# Side-chain replacements in a minibinder against a Bacillus DUF1878 protein

Target, a DUF1878 domain-containing protein from the Bacillus cereus group: MKNLTSLKNRFDIGDTHVTLLIEILHKEQTEGRFYSFEDLKSFAKQINFISVFTEEVTLEEGKYSAFVDTLEKLIEVAEELCDLGLMQLYEPYMNVCYLVLHDIVYN

Starting minibinder, 82 residues: MLSKEEFMKIFKDIQKQIVRILQKPEVNEEDLKQVKELIKEHDYYAKLFLKDYPDSKTRLLAYLYNSNAALLYEIFMRKYNR

A model of the two together, with the target as the first chain:
Amino acid sequence: MKNLTSLKNRFDIGDTHVTLLIEILHKEQTEGRFYSFEDLKSFAKQINFISVFTEEVTLEEGKYSAFVDTLEKLIEVAEELCDLGLMQLYEPYMNVCYLVLHDIVYN
Amino acid sequence: MLSKEEFMKIFKDIQKQIVRILQKPEVNEEDLKQVKELIKEHDYYAKLFLKDYPDSKTRLLAYLYNSNAALLYEIFMRKYNR
């Protein structure tokens, strides 16, 4: 985040945009791979405090609706970041991935 | 022709119906038939969505909704086969 604070002013983007960029960059760094659509889905679950591992029986309509709405918003935010030239959609292996453009983001 | 927003509402409504079934203490053969019909309906509309709107954003949304439907079906089958 510290290196990304200026992005909000440079590109007139909001907290959700910066948060998604941080999530993607952090996942790239820790996993050593591109951020996938499954990673985005997991992030939407985390935002809504939905466990993806053991809590299927606690799934309720309200939490599911919040998860779907969050994921729709994250897709919208991701596409806005792509439109601004901060990220690219990348589909090299039949998977959808987001590639953060480090030269633009960190400059 | 349905709008993108109408398609998205259809997917969400179908998925909510499956979630309501999953909230039952136990599921039965009638629930299995209903879930299978809902999944077939979801597949039909997902294919139509991709046909009517062949852009990359629509492909991502269709993947999202299809991935979620598949997860709900997997959860249902585990509960049904207990």

The site was a largely helical surface where the target's Phe37, Tyr64, Ile75, Leu89 and Val96 offered nonpolar packing among Lys41 and several acidic residues, including Glu61, Glu72 and Glu79. The starting binder met it with helices 1 and 3.

Each variant was ranked against the template, meaning the best design up to that round. All structures and binding outcomes here were predicted by computation, and none was measured at the bench.

## Round 1: Arg20Lys

Arg20Lys was computed to be unfavorable. In helix 1 of the template, Arg20 lay against the target's Glu61 and formed a salt bridge with it. The variant could not be placed reliably on the target. Since lysine keeps the positive charge, arginine's longer reach or broader hydrogen-bonding group may have mattered.

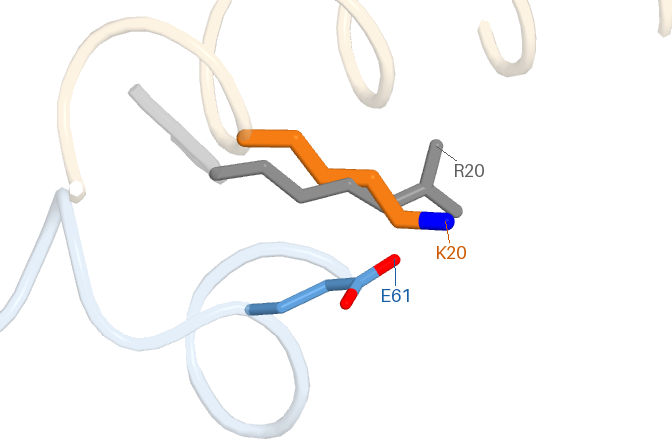
Arg20Lys beside the target's Glu61, with the old side chain in gray, the new one in orange and the target residue in blue. Throughout, dashed lines are the polar contacts of just the one model drawn; the text goes by what most predictions agree on, which may be fewer bonds.

## Round 2: Val19Asn + Leu71Ala

With Val19Asn + Leu71Ala, the design was less likely to bind, by the model. The binder's Val19 had rested against the target's Glu61 and Tyr64, while its Leu71, in helix 3, only grazed the target's Lys45. No dependable pose emerged. A polar amide may have suited the tyrosine ring poorly, but the two replacements were not tested separately.

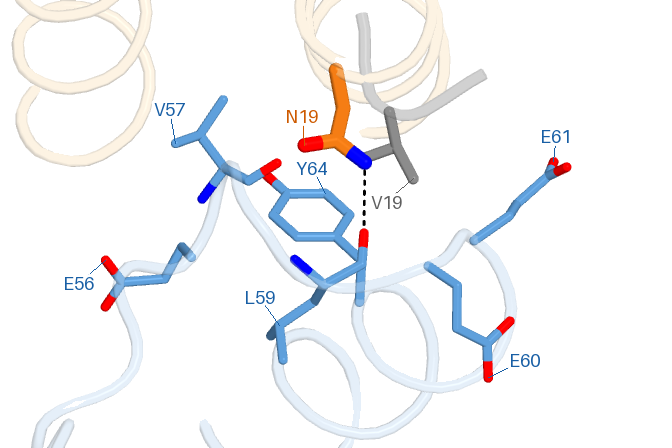
Val19Asn among target residues including Leu59, Glu61 and Tyr64.

## Round 3: Met8His + Tyr63Ile

Met8His + Tyr63Ile was computed to be strongly unfavorable. In helix 1, Met8 had leaned on the target's Glu72. In helix 3, Tyr63 had contacted the target's Phe37 and hydrogen-bonded to its Glu38. The variant's placement was uncertain, and the cost could have come from losing the flexible methionine, trading a flat ring for a branched side chain, or both.

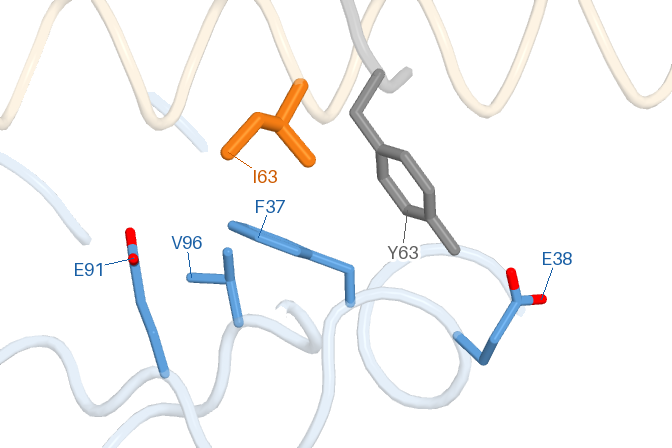
Tyr63Ile with the target's Phe37, Glu38, Glu91 and Val96.

## Round 4: Ser56Arg

Ser56Arg made the design far more likely to bind, by the model. The short serine in helix 3 had scarcely reached the target's Leu89. Arginine settled against that strand residue and formed a salt bridge with the target's Glu79. The gain plausibly came from a side chain long enough to cover the leucine and bring a polar tip to the glutamate. This variant became the template.

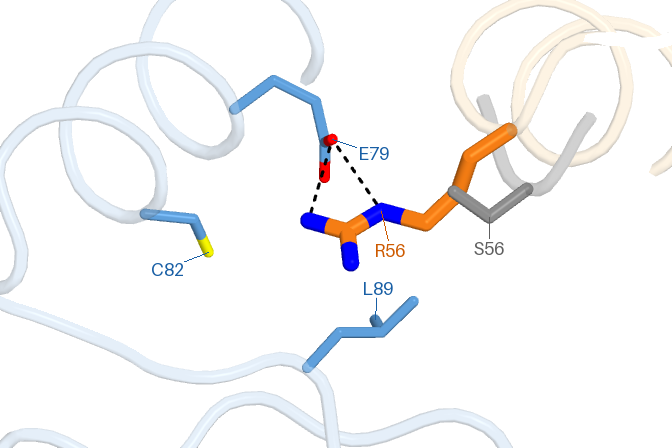
Ser56Arg near the target's Glu79, Cys82 and Leu89.

## Round 5: Lys16Ile + Leu64Gly

The pair Lys16Ile + Leu64Gly was computed to be favorable, and both were carried forward. In helix 1, Ile16 lay against the target's Glu61, as lysine had. In helix 3, Gly64 gave up leucine's packing with the target's Leu71 and Ile75 and only brushed its Phe37.

Nearby, the binder's Leu60 shifted from the target's Phe37 to Val96, its Leu61 gained contact with the target's Glu72, and its Asn68 formed a hydrogen bond to the target's Lys41. Glycine usually destabilizes a helix, but removing bulk may have let this one settle differently. Neither replacement could be credited alone.

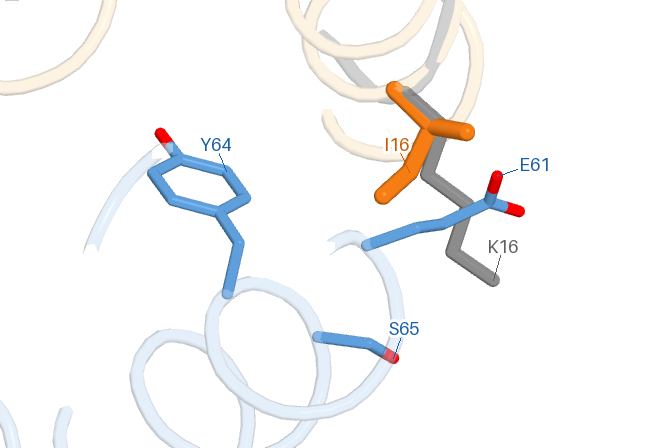
Lys16Ile alongside the target's Glu61, Tyr64 and Ser65.

## Round 6: Leu71Asp

By the model, Leu71Asp made binding more likely, and it joined the template. The binder's leucine had made only glancing contact with the target's Lys45, whereas aspartate formed a salt bridge with the target's Lys41. The binder's Lys12 also left the target's Glu72 to hydrogen-bond with its Ser65. A small polar group probably suited these lysine surroundings better than a hydrocarbon.

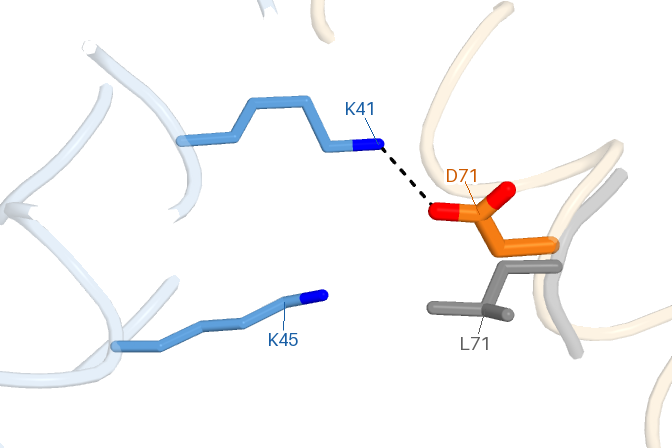
Leu71Asp with the target's Lys41 and Lys45.

## Round 7: Leu60Ile + Arg78Asn

Leu60Ile + Arg78Asn was computed to be about neutral, so the template stayed. At binder position 60, isoleucine kept the contacts with the target's Leu89 and Val96 and exchanged Glu79 for Ile75. The binder's Arg78 had barely reached the target's Glu55, and asparagine found no consistent partner. Similar nonpolar packing and the loss of a marginal contact fit the outcome.

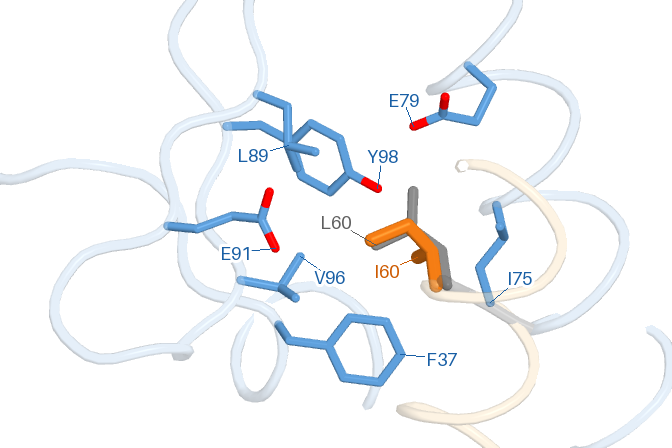
Leu60Ile amid target residues including Ile75, Glu79, Leu89 and Val96.

## Round 8: Asp71Asn

Asp71Asn left the design about as likely to bind, by the model, and was not kept. The salt bridge to the target's Lys41 dwindled to a light touch. This suggested that the gain in round 6 owed more to polarity, or to removing leucine, than to negative charge.

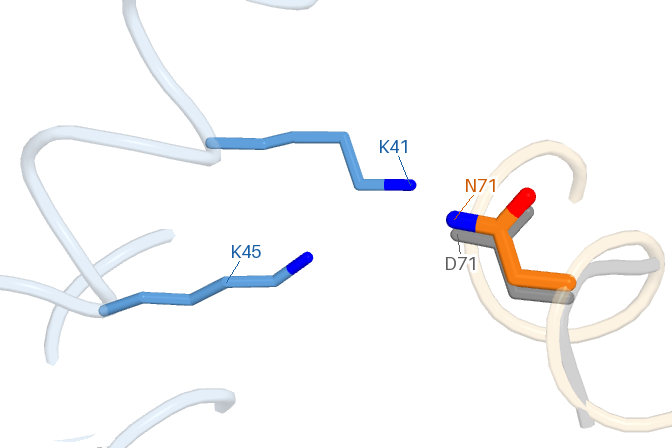
Asp71Asn beside the target's Lys41 and Lys45.

## Round 9: Lys57Glu + Asn68Pro

Lys57Glu + Asn68Pro was computed to be highly unfavorable, and no trustworthy pose resulted. The binder's Lys57 had lain against the target's Glu79, while its Asn68 had hydrogen-bonded to the target's Lys41 and contacted Phe67 there. Glutamate could have been repelled by Glu79, and proline, lacking both the side-chain amide and a backbone NH, could have lost the bond and distorted helix 3. Their shares remained unresolved.

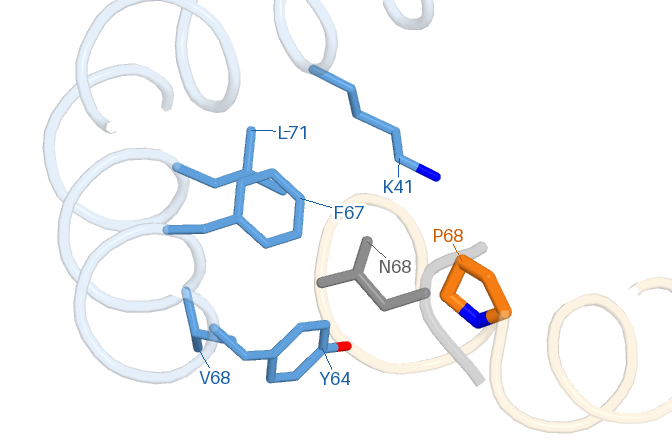
Asn68Pro laid onto the template's pose, near target residues including Lys41, Tyr64 and Phe67.

## Round 10: Leu60Met

The computed effect of Leu60Met was negligible, and leucine stayed. Methionine held on to the target's Leu89 and Val96 while touching Phe37 in place of Glu79. Together with round 7, this pointed to a patch that accepted nonpolar side chains of several shapes.

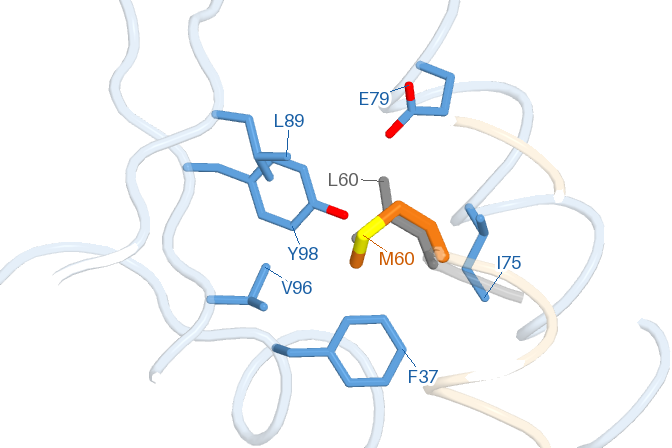
Leu60Met among target residues including Phe37, Glu79, Leu89 and Val96.

## Round 11: Leu22Phe

Leu22Phe made binding neither clearly more nor less likely, by the model. Leucine in helix 1 had just skimmed the target's Leu59. Phenylalanine pressed against that residue and the target's Glu56, which the binder's Ile75 now also reached. The added contact brought no evident benefit, and the template was unchanged.

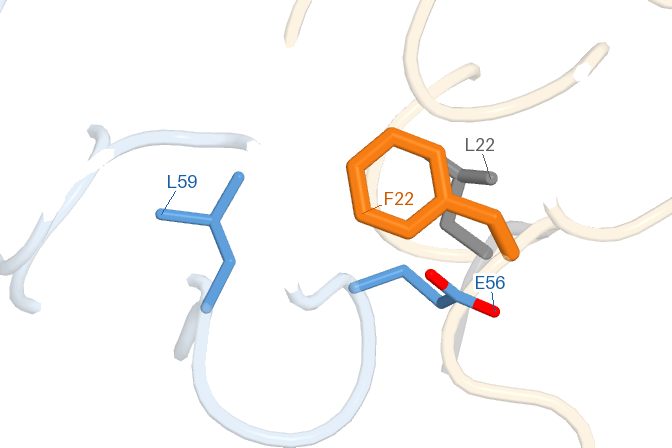
Leu22Phe next to the target's Glu56 and Leu59.

## Round 12: Tyr63His

Tyr63His was computed to be roughly neutral and was not adopted. In this template, tyrosine lay against the target's Phe37 and Val96, and histidine retained only Phe37. A smaller, more polar ring apparently sufficed.

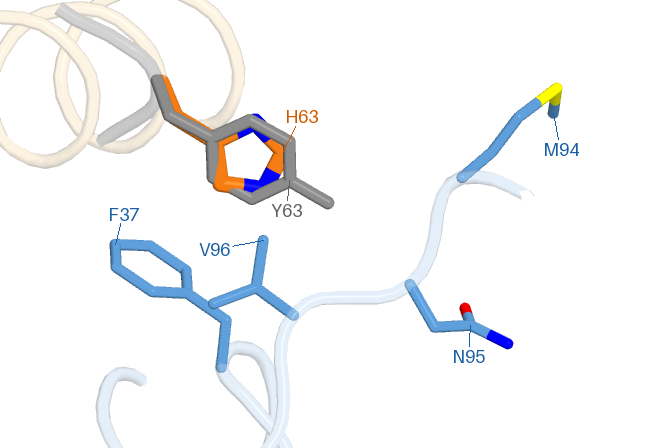
Tyr63His with the target's Phe37, Met94, Asn95 and Val96.

## Round 13: Val19Ile

After Val19Ile, the modelled likelihood of binding was much the same, so valine remained. Isoleucine preserved the packing with the target's Leu59 and Tyr64 and added its Val57, which the binder's Leu72 and Ile75 also met. The binder's Lys12 swung from the target's Ser65 back to Glu72. There seemed to be room for the extra carbon but little reward for it.

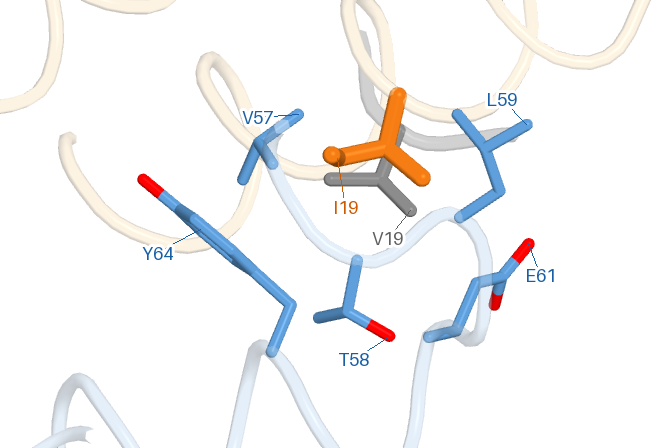
Val19Ile near target residues including Val57, Leu59 and Tyr64.

## Round 14: Tyr63Phe

Tyr63Phe made no clear computed difference, and the template kept tyrosine. Both rings contacted the target's Phe37 and Val96. As with histidine, the result implied that the hydroxyl was dispensable in this template.

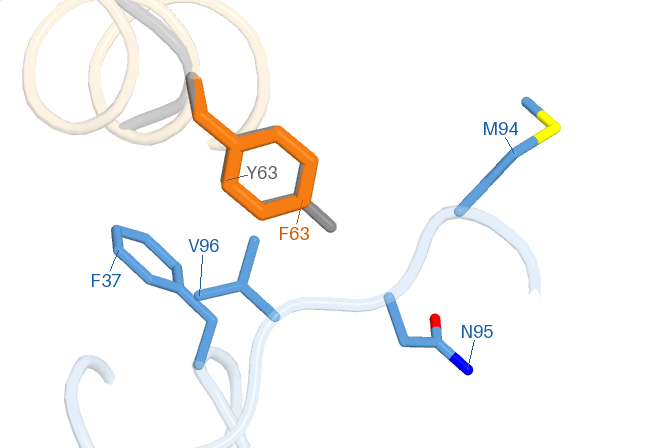
Tyr63Phe beside the target's Phe37, Met94, Asn95 and Val96.

## Round 15: Arg56Gln

With Arg56Gln, the design was about equally likely to bind, by the model, and arginine was retained. Glutamine replaced the salt bridge to the target's Glu79 with a hydrogen bond and close packing, and it still covered the target's Leu89. This supported reach and a polar tip, more than charge, as the reason for the gain in round 4.

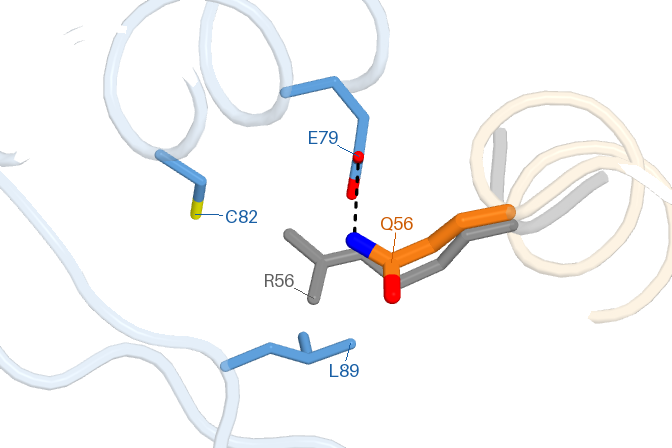
Arg56Gln with the target's Glu79, Cys82 and Leu89.

## Round 16: Gln15His + Leu22Ile

Gln15His + Leu22Ile was computed to be essentially neutral, and neither was carried forward. Histidine reproduced glutamine's hydrogen bond and packing with the target's Tyr64, while isoleucine firmed up the faint contact with the target's Leu59. The binder's Lys12 again traded the target's Ser65 for a salt bridge with Glu72. The new side chains appeared to do much the same work as the old.

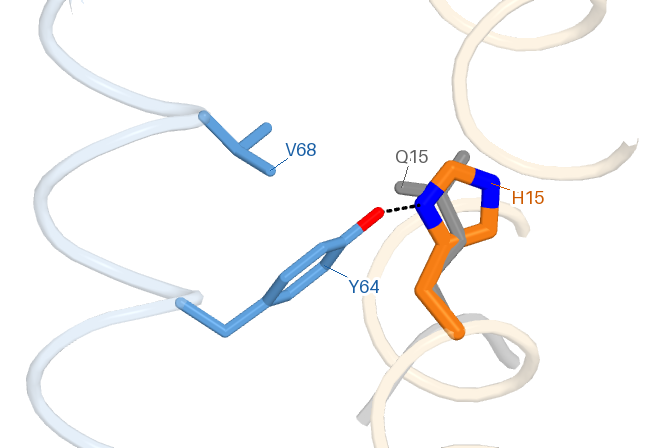
Gln15His alongside the target's Tyr64 and Val68.

## The best design and what the target wants

The best design of the series carried Lys16Ile + Ser56Arg + Leu64Gly + Leu71Asp. By the model, it was far more likely to bind than the start, and its interface was predicted with confidence.

Final sequence: MLSKEEFMKIFKDIQIQIVRILQKPEVNEEDLKQVKELIKEHDYYAKLFLKDYPDRKTRLLAYGYNSNAADLYEIFMRKYNR

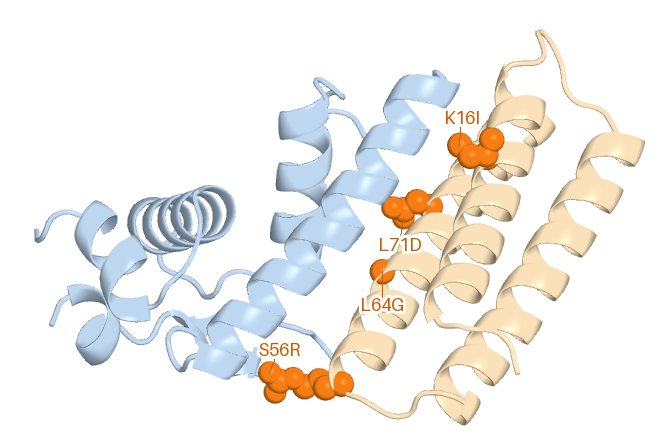
The final complex, with the target in pale blue, the binder in pale orange and the side chains that differ from the start as orange spheres.

On binder helix 3, the predictions favored a long polar side chain at position 56, arginine or glutamine, spanning the target's Leu89 and Glu79. They also favored aspartate or asparagine at binder position 71, beside the target's Lys41. Leucine, isoleucine or methionine served at binder position 60 against the target's Leu89 and Val96, and each aromatic ring tried at 63 served against the target's Phe37. The binder's Gly64 was favored together with Ile16 and was never tested alone.

On helix 1, the predictions favored Arg20 opposite the target's Glu61, with valine or isoleucine at 19 and a hydrogen-bonding residue at 15 around the target's Tyr64. Extra bulk at binder positions 19 or 22 earned nothing clear.

The predictions argued against lysine at binder position 20. On the weaker evidence of paired replacements, they also discouraged Asn19 with Ala71, His8 with Ile63, and Glu57 with Pro68, the last placing an acid beside the target's Glu79 and a proline inside the binder's helix.